Designing a nanobody against YcgR

Our target is YcgR, the flagellar brake protein of Thauera aminoaromatica. The site is mostly strands and loops, with hydrophobic side chains lying among charged ones. Every structure and binding change here is a computational prediction, unconfirmed by measurement.

Target sequence: MAELSTPSPASPAPLDGGRGDELEKFTLRGARQILQLLQDLITHRGLITAHTGGGHSFMTAVLKVDEERGRVVLDPSPDPQANRRALAAPRLTCVTQLDGIRIQFPLVGLGEGQDKGRPALFAPLPAEMLRLQRREFYRLQVPLAHELSCLLKAEDLARKPVEVSARVIDIGAGGVAVVVPTGAAEFVIGGTLPACRLALPDGEPIELDLEVRNLNRQTQRNGTEQLRVGLRFAALPRAADTRIQRYIFKTERALNAKARGGL

Starting nanobody: QVQLVESGGGMVQPGGSLRLSCAASGFTFSTYAMSWVRRAPGKGPEWVSTISPLGGSTSYADSVKGRFTISRDNAKNTLYLQMNSLKPEDTALYYCARDLDYWDSGTMDIWGQGTQVTVSS

Backbone model:
């Protein structure tokens, strides 16, 4: 049975951007642009997930942009522990979304204080803000019935070349997540897998280079162990990108049509 | 339709306590600051207290500091005012209001019908 899950909106978790190069074209650095985007967050009442590291986060909002002093004013958490973690963190990674546009920005130098007797968190204006349209951050959960696969050219424990056919569990403009049996190959975060082949249903497999971004060991309900591997497209040719976007669009349309009928 | 409905008012002796509630519907409660405003007989509106959208920041009029506590439960779309050590001068119709701008406040666009608090011997 094909998986009919509604595509997830962008996760509140920060984009896995250990390499800023792929996101640079979506990064705002102009002071006027940054001020306007922060003001838009206030006007549209955007709620923000602020990540403090170690898997911790809290909800906040921009209460004011103080242009004269060059700082943003944030709503503190009602949980004092969250505030202490935020103040101890070397930076906050703030993530929000307005009308399908994902916004992410760092805050450094966070402090606490009061203005007119009103407690708040304060930080200097961010030096950059990431602004992505849905296409740039959306990940389609691949229906099981599609049996999408990616042939990975990796190495085993003995450093011998091995080809692993991995099931694709999600796909977006910037990469895929796959699952492989534990022990099928050795993967290193930051490592490059050249000349992998992504099999889409409507044509020849796409040859592409992948970079390992994250690894998560998973145990299935039946006790089977597998490894979830997050892979980034290193350099995606325009034709390949078009095919991937077409697959995402067609699959999403089919899933949405079924959801409307199943309403 | 946006709606605020206050409850929890009543008669109480000086020194007593009451807890007011305000049920919100028709809008995304957690994205708005919220205020309590009161109107005593023959007087204009008096701001009492304001709470930030996520509840991490509160402020109070000097006349109620230390006696009143504003809080909110965003999962239940409800605003609260805990009133302790009540005085006859706290007698008023208490309104819940949606506040458009927590930081530079003064613009409240939606109001409830109010709940009466009467403090007398």
């Amino acid at each position: 049975m094909a998986e009919l899950s509604t595509p997830s909106p962008a996760s509140p978790a920060p984009l896995d951007g250990g390499r800023g190069d792929e996101l640079e074209k979506f990064t705002l650095r102009g002071a006027r642009q940054i001020l306007q985007l922060l003001q838009d967050l206030i006007t549209h009442r955007g709620l923000i997930t602020a990540h403090t590291g170690g898997g911790h986060s809290f909800m906040t909002a921009v209460l004011k942009v103080d242009e004269e002093r060059g700082r943003v004013v944030l709503d503190p958490s009602p949980d004092p522990q969250a505030n202490r973690r935020a103040l101890a963190a070397p930076r906050l990674t703030c993530v929000t979304q307005l009308d399908g546009i994902r916004i992410q920005f760092p805050l450094v130098g966070l402090g606490e204080g009061q203005d007119k007797g009103r407690p708040a968190l304060f930080a200097p204006l961010p030096a950059e803000m990431l602004r992505l349209q849905r296409r740039e951050f959306y990940r389609l959960q691949v229906p099981l019935a599609h049996e999408l696969s990616c042939l990975l050219k990796a190495e085993d424990l003995a450093r011998k070349p091995v080809e692993v056919s991995a099931r694709v569990i999600d796909i977006g403009a910037g990469g895929v997540a796959v699952v492989v049996p534990t022990g099928a190959a050795e993967f290193v975060i930051g490592g490059t897998l050249p000349a992998c082949r992504l099999a889409l249903p409507d044509g020849e497999p796409i040859e592409l280079d992948l970079e390992v971004r994250n690894l998560n060991r998973q145990t299935q309900r039946n006790g089977t162990e597998q490894l979830r591997v997050g892979l980034r497209f290193a350099a995606l040719p325009r034709a390949a990108d078009t095919r991937i976007q077409r697959y995402i669009f067609k699959t999403e349309r089919a899933l949405n049509a079924k959801a409307r009928g199943g309403l | 339709q946006v709606q605020l409905v206050e409850s929890g008012g009543g008669m109480v002796q000086p020194g007593g306590s009451l807890r007011l509630s305000c049920a919100a519907s028709g809008f995304t409660f957690s994205t708005y600051a919220m205020s309590w405003v009161r109107r005593a007989p023959g007087k204009g509106p008096e701001w009492v207290s304001t709470i930030s959208p996520l509840g991490g920041s509160t402020s109070y009029a000097d006349s109620v500091k230390g006696r009143f506590t504003i809080s909110r439960d965003n999962a239940k779309n409800t605003l609260y005012l805990q009133m302790n050590s009540l005085k006859p001068e706290d007698t008023a119709l208490y309104y819940c209001a949606r506040d458009l701008d927590y930081w530079d406040s003064g613009t409240m666009d939606i109001w409830g019908q109010g709940t009466q608090v009467t403090v007398s011997s």

Numbering runs sequentially along each chain rather than by an antibody scheme. Initially, the binder's CDR1 loop rests against target Arg45 and Leu47, CDR2 hydrogen-bonds to target Asp75, and CDR3 covers target Leu63 and Arg118. Each candidate makes swaps in the baseline, the best binder so far.

1. Q: Relative to the starting baseline, is p.Thr50Tyr + p.Thr58Ile + p.Ser59Asp a tighter or a looser binder? A: Far looser, by prediction, so the baseline stays. Before these CDR2 swaps, binder Ser59 packs against and hydrogen-bonds to target Arg118, binder Thr58 grazes target Gly117 and Pro119, and binder Thr50 has no steady contact. Afterward the nanobody cannot be placed reliably, so contacts cannot explain the loss or single out a swap.

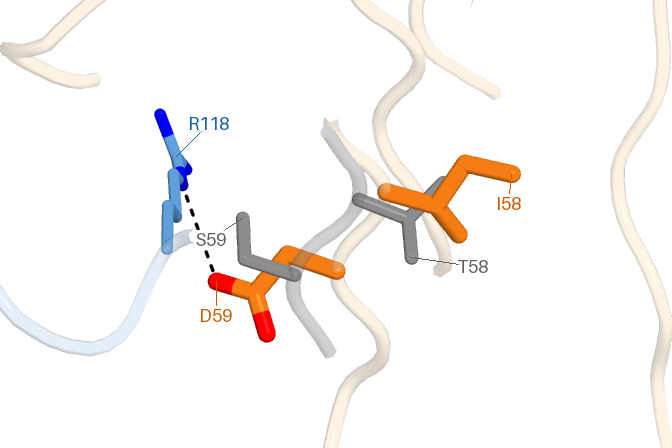
Binder swaps p.Ser59Asp + p.Thr58Ile with target Arg118, showing old side chains in gray, new ones in orange and target residues in blue. Throughout, dashed lines are the polar contacts of just the one model drawn; the text follows the consensus of the predictions, so the two can differ.

2. Q: What's the likely effect of p.Ala33Gly + p.Met108Phe? A: A large predicted loss in binding, and neither swap is kept. Binder positions 33 in CDR1 and 108 in CDR3 have no lasting target contact before or after. Yet binder Pro53 leaves target Leu63, while target Arg118 loses its hydrogen bond with binder Ser59 and its packing with binder Tyr102. An indirect change in loop shape may be responsible.

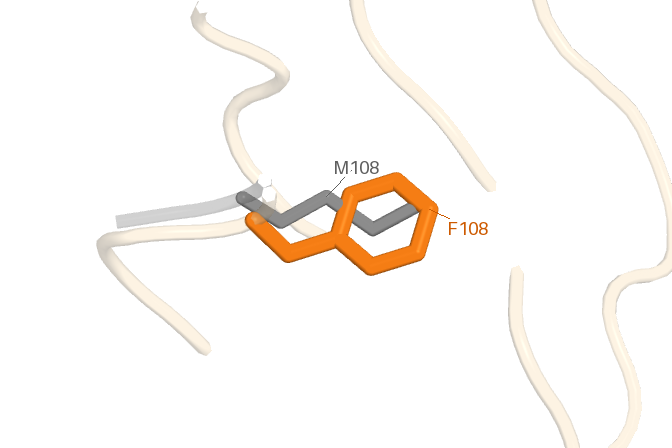
Binder swap p.Met108Phe, with no target residue close enough to draw.

3. Q: Please excuse the basic question, but what does p.Ser30Arg + p.Ser105Thr + p.Met108Phe do to affinity? A: It probably reduces predicted affinity, so the baseline holds. In CDR1, binder Arg30 packs against target Leu47, which serine only brushes. In CDR3, binder Thr105 turns a faint touch on target Arg118 into a hydrogen bond, while binder Phe108 finds no steady partner. Binder Trp103 trades packing on target Arg118 for contact with target Lys116 and a hydrogen bond to the target's Asp115 backbone. Added contacts, then, need not mean improvement.

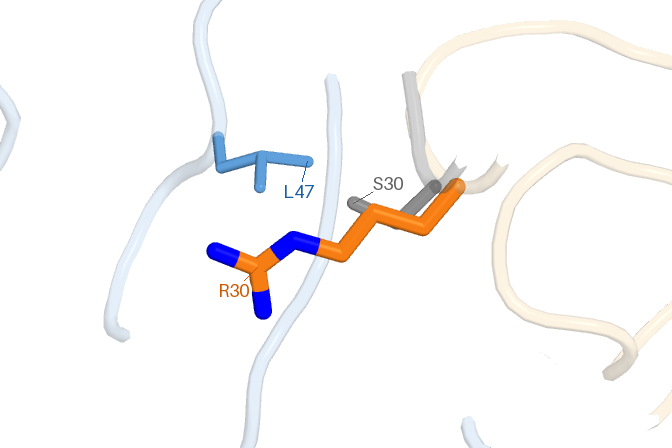
Binder swap p.Ser30Arg with target Leu47.

4. Q: Would p.Thr50Tyr + p.Thr58Ile + p.Tyr102Leu + p.Thr107Arg be a step backward? A: No, a predicted step forward, and all four swaps enter the baseline. In CDR3, binder Leu102 gives up tyrosine's contacts with target Arg118, keeps target Leu63 and reaches target Ile42. Binder Tyr50 now packs against that arginine. Binder Ile58 still only grazes the target, and binder position 107 remains without steady contact. The binder's Gly56 backbone gains a hydrogen bond to target Asp75, though binder Ser57 stops packing against target Pro119. Plausibly leucine suits the hydrophobic patch while the ring at 50 takes over the arginine, but no swap is isolated.

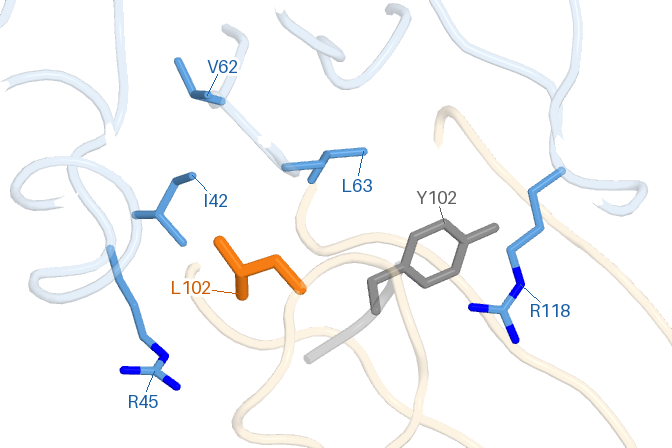
Binder swap p.Tyr102Leu with target Ile42, Arg45, Val62, Leu63 and Arg118.

5. Q: Does p.Tyr50Glu + p.Gly55Lys + p.Gly56Trp bind more tightly or more loosely than the baseline? A: Far more loosely, the prediction says, and it is dropped. In the baseline's CDR2, Tyr50 lies against target Arg118, binder Gly55 skims target Asp75 and Pro78, and binder Gly56 hydrogen-bonds to that aspartate through its backbone. The candidate has no trustworthy pose. Glycine permits tight turns and close approach, so bulky replacements may disrupt this loop, although losing the ring could also matter.

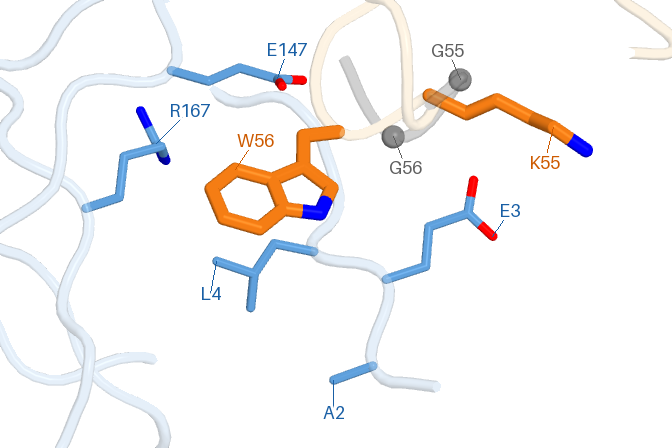
Binder swaps p.Gly56Trp + p.Gly55Lys, with the old binder laid onto the new pose and target Ala2, Glu3, Leu4, Glu147 and Arg167 drawn.

6. Q: What should we expect from p.Thr28Asp + p.Ile58Thr + p.Ser59Asp + p.Met108Phe? A: A slight gain in computed binding, making this the baseline. Binder Asp59 replaces serine's hydrogen bond to target Arg118 with a salt bridge and keeps the packing. Restored binder Thr58 brushes target Pro119, while binder positions 28 and 108 make no steady contact. Target Asp115 gains a hydrogen bond from binder Trp103, but also a like-charged neighbor, binder Asp104. Repulsion might offset some benefit from the new charge pair, though we cannot separate the swaps.

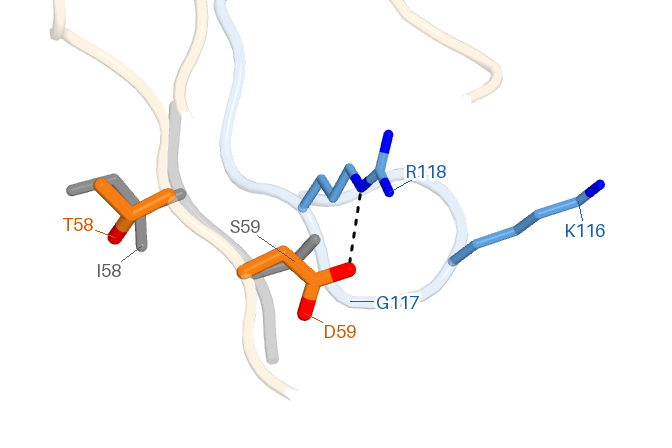
Binder swaps p.Ser59Asp + p.Ile58Thr with target Lys116, Gly117 and Arg118.

7. Q: What does p.Asp28Thr + p.Ala33Gln do to affinity? A: It reduces modelled affinity, so both swaps are discarded. Neither CDR1 position holds a target contact before or after. The binder's Thr31 backbone gains a hydrogen bond to target Arg45, while the binder's Gly56 backbone loses its bond to target Asp75. Perhaps the longer glutamine nudges neighboring loops.

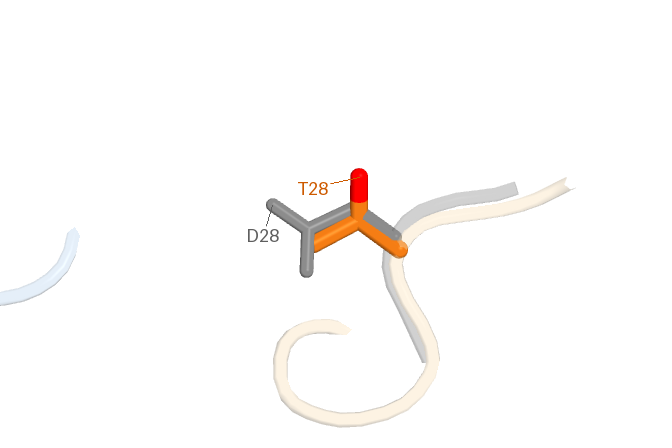
Binder swap p.Asp28Thr, with no target residue near enough to show.

8. Q: Would p.Asp28Thr + p.Ala33Asp set this binder back? A: Yes, predicted binding worsens greatly, and the baseline stands. Neither original residue steadily touches the target, yet the candidate has no reliable placement. Glycine, glutamine and aspartate at binder position 33 all accompany losses. We may infer that alanine supports the loop arrangement, remembering that each replacement comes with another swap.

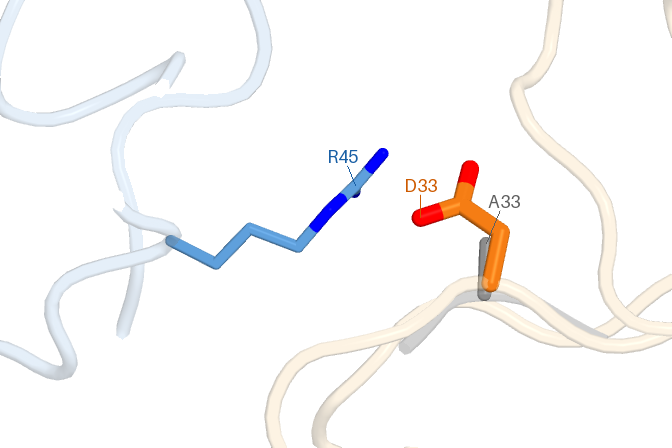
Binder swap p.Ala33Asp with target Arg45.

9. Q: Is p.Tyr32Glu + p.Tyr50Trp tighter or looser than the baseline? A: Tighter, as computed, and both swaps carry forward. In CDR1, binder Glu32 keeps tyrosine's packing against target Arg45 and adds a salt bridge. Binder Trp50 maintains contact with target Arg118, offering a broader ring of the kind arginine often favors. Binder Leu102 also reaches target Arg45, and binder Asp104 no longer sits close to target Asp115. Charge matching, aromatic packing or both could contribute.

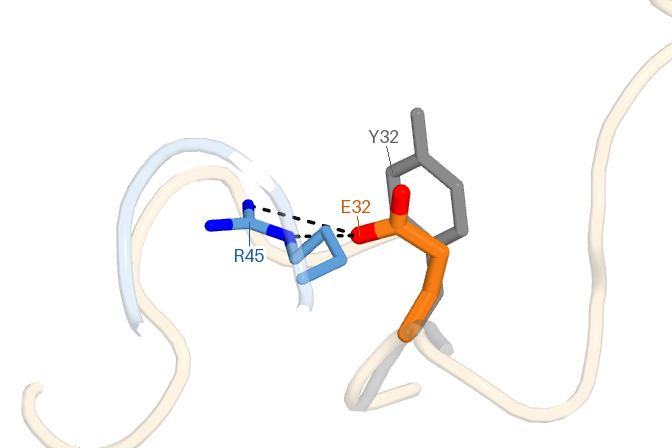
Binder swap p.Tyr32Glu with target Arg45.

10. Q: What's the likely effect of p.Ser30Arg alone? A: No real change is predicted, so serine stays. Binder Arg30 turns a glancing touch on target Leu47 into packing and hydrogen-bonds to the target's Leu4 backbone. Binder Asp104 also settles against target Lys64. Perhaps restraining a long, flexible arginine costs about what its contacts earn.

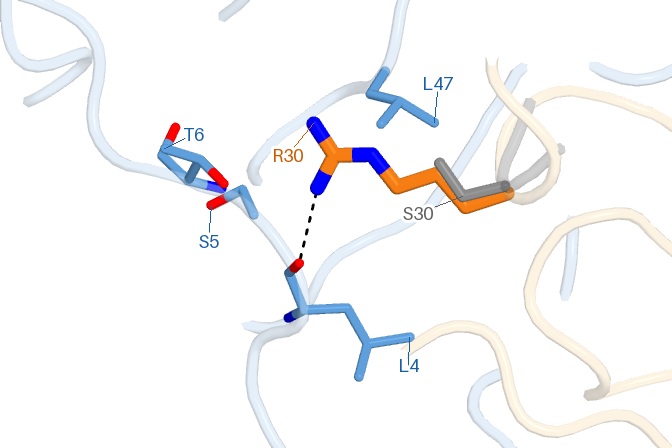
Binder swap p.Ser30Arg with target Leu4, Ser5, Thr6 and Leu47.

11. Q: Forgive a simple question, but what does p.Ser30Arg + p.Glu32Tyr + p.Ser105Thr do to affinity? A: It leaves predicted affinity about the same, and nothing is adopted. Binder Tyr32 keeps packing against target Arg45 without the salt bridge, while binder Thr31 gains a backbone hydrogen bond there. Binder Arg30 again meets target Leu47, and binder Thr105 preserves the hydrogen bond that serine now makes to target Arg118. Among other shifts, binder Ala75 meets target Ser5 and binder Asp104 loses a salt bridge to target Lys64. Apparently these bridges are dispensable here, or the gains compensate.

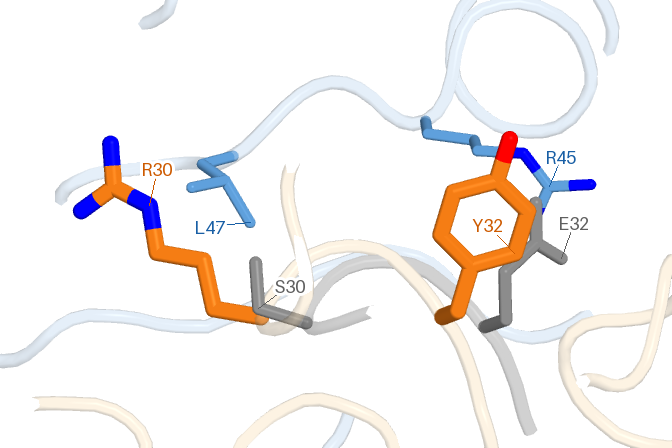
Binder swaps p.Glu32Tyr + p.Ser30Arg with target Arg45 and Leu47.

12. Q: Would p.Ser30Arg + p.Trp50Tyr be a step backward? A: No, the prediction is more like standing still, and we keep the baseline. Either ring at binder position 50 lies against target Arg118, suggesting that both suit it. Binder Arg30 and Asp104 gain packing on target Leu47 and Lys64 respectively, while binder Ser57 loses packing on target Pro76 and Pro119.

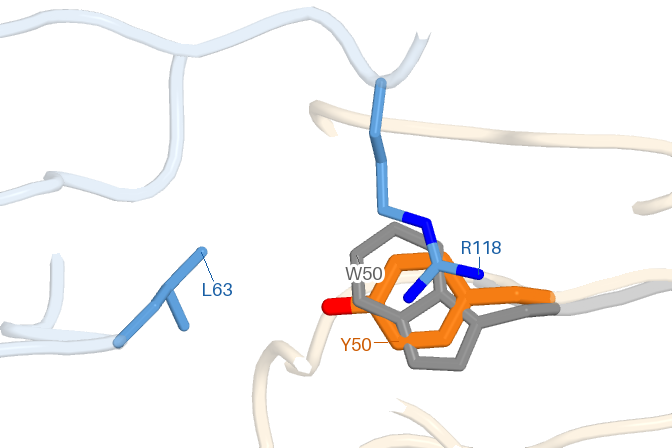
Binder swap p.Trp50Tyr with target Leu63 and Arg118.

13. Q: Does p.Leu102Ile make a tighter or a looser binder? A: Looser, by prediction, so leucine stays. Both isomers contact target Arg45 and Leu63 from CDR3. However, binder Leu54 shifts packing from target Leu47 to target Asp75, and binder Ser57 leaves target Pro76. Isoleucine branches closer to the backbone, which may alter how the nanobody sits even though the residue keeps its partners.

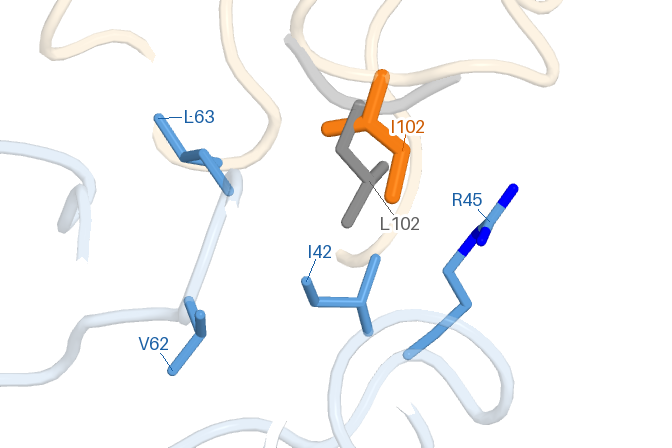
Binder swap p.Leu102Ile with target Ile42, Arg45, Val62 and Leu63.

14. Q: What's the likely effect of p.Ser30Arg + p.Ser105Thr? A: Little change in computed binding, so the baseline remains. Binder Arg30 packs where serine skims target Leu47, and either hydroxyl at binder position 105 hydrogen-bonds to target Arg118. Binder Asp104 loses its bridge to target Lys64. Candidate 11 differs only by tyrosine at binder position 32 and fares similarly, suggesting that glutamate adds little in this setting.

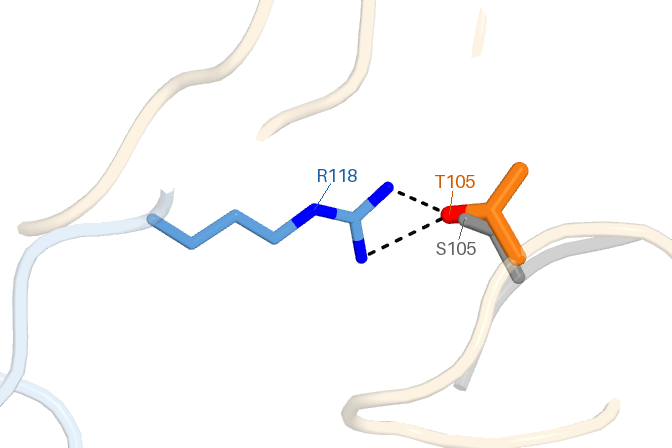
Binder swap p.Ser105Thr with target Arg118.

The best design is candidate 9, predicted to bind far better than the start. Altogether it carries p.Thr28Asp + p.Tyr32Glu + p.Thr50Trp + p.Ser59Asp + p.Tyr102Leu + p.Thr107Arg + p.Met108Phe.

Final sequence: QVQLVESGGGMVQPGGSLRLSCAASGFDFSTEAMSWVRRAPGKGPEWVSWISPLGGSTDYADSVKGRFTISRDNAKNTLYLQMNSLKPEDTALYYCARDLDLWDSGRFDIWGQGTQVTVSS

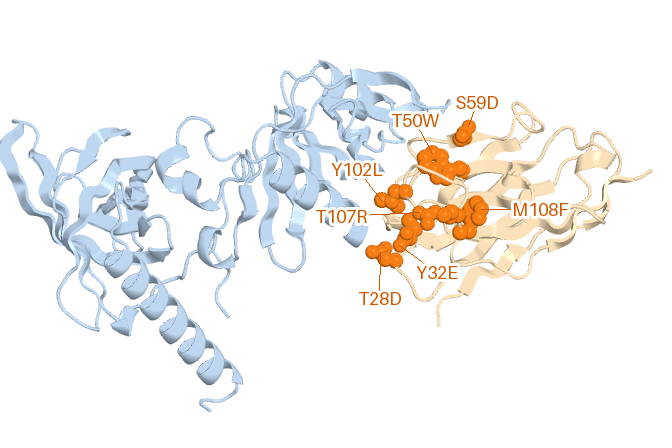
The whole final complex, with the target pale blue, the binder pale orange and side chains that differ from the start as orange spheres.

So what does this target want? The predictions favor surrounding target Arg118 with an aromatic ring at binder position 50, aspartate at 59 and a small hydroxyl side chain at 105. Beside target Arg45 and Leu63 they favor binder Leu102, with glutamate or tyrosine acceptable at binder position 32. Binder Leu54 and Trp103 supply broad hydrophobic contact, though neither is varied, and binder Ser52 and the CDR2 backbone hydrogen-bond to target Asp75.

The predictions argue against isoleucine at binder position 102 and show no benefit from arginine at 30. More tentatively, since those swaps come in groups, they favor keeping binder Ala33, Gly55 and Gly56, and avoiding bulk or charge in their place.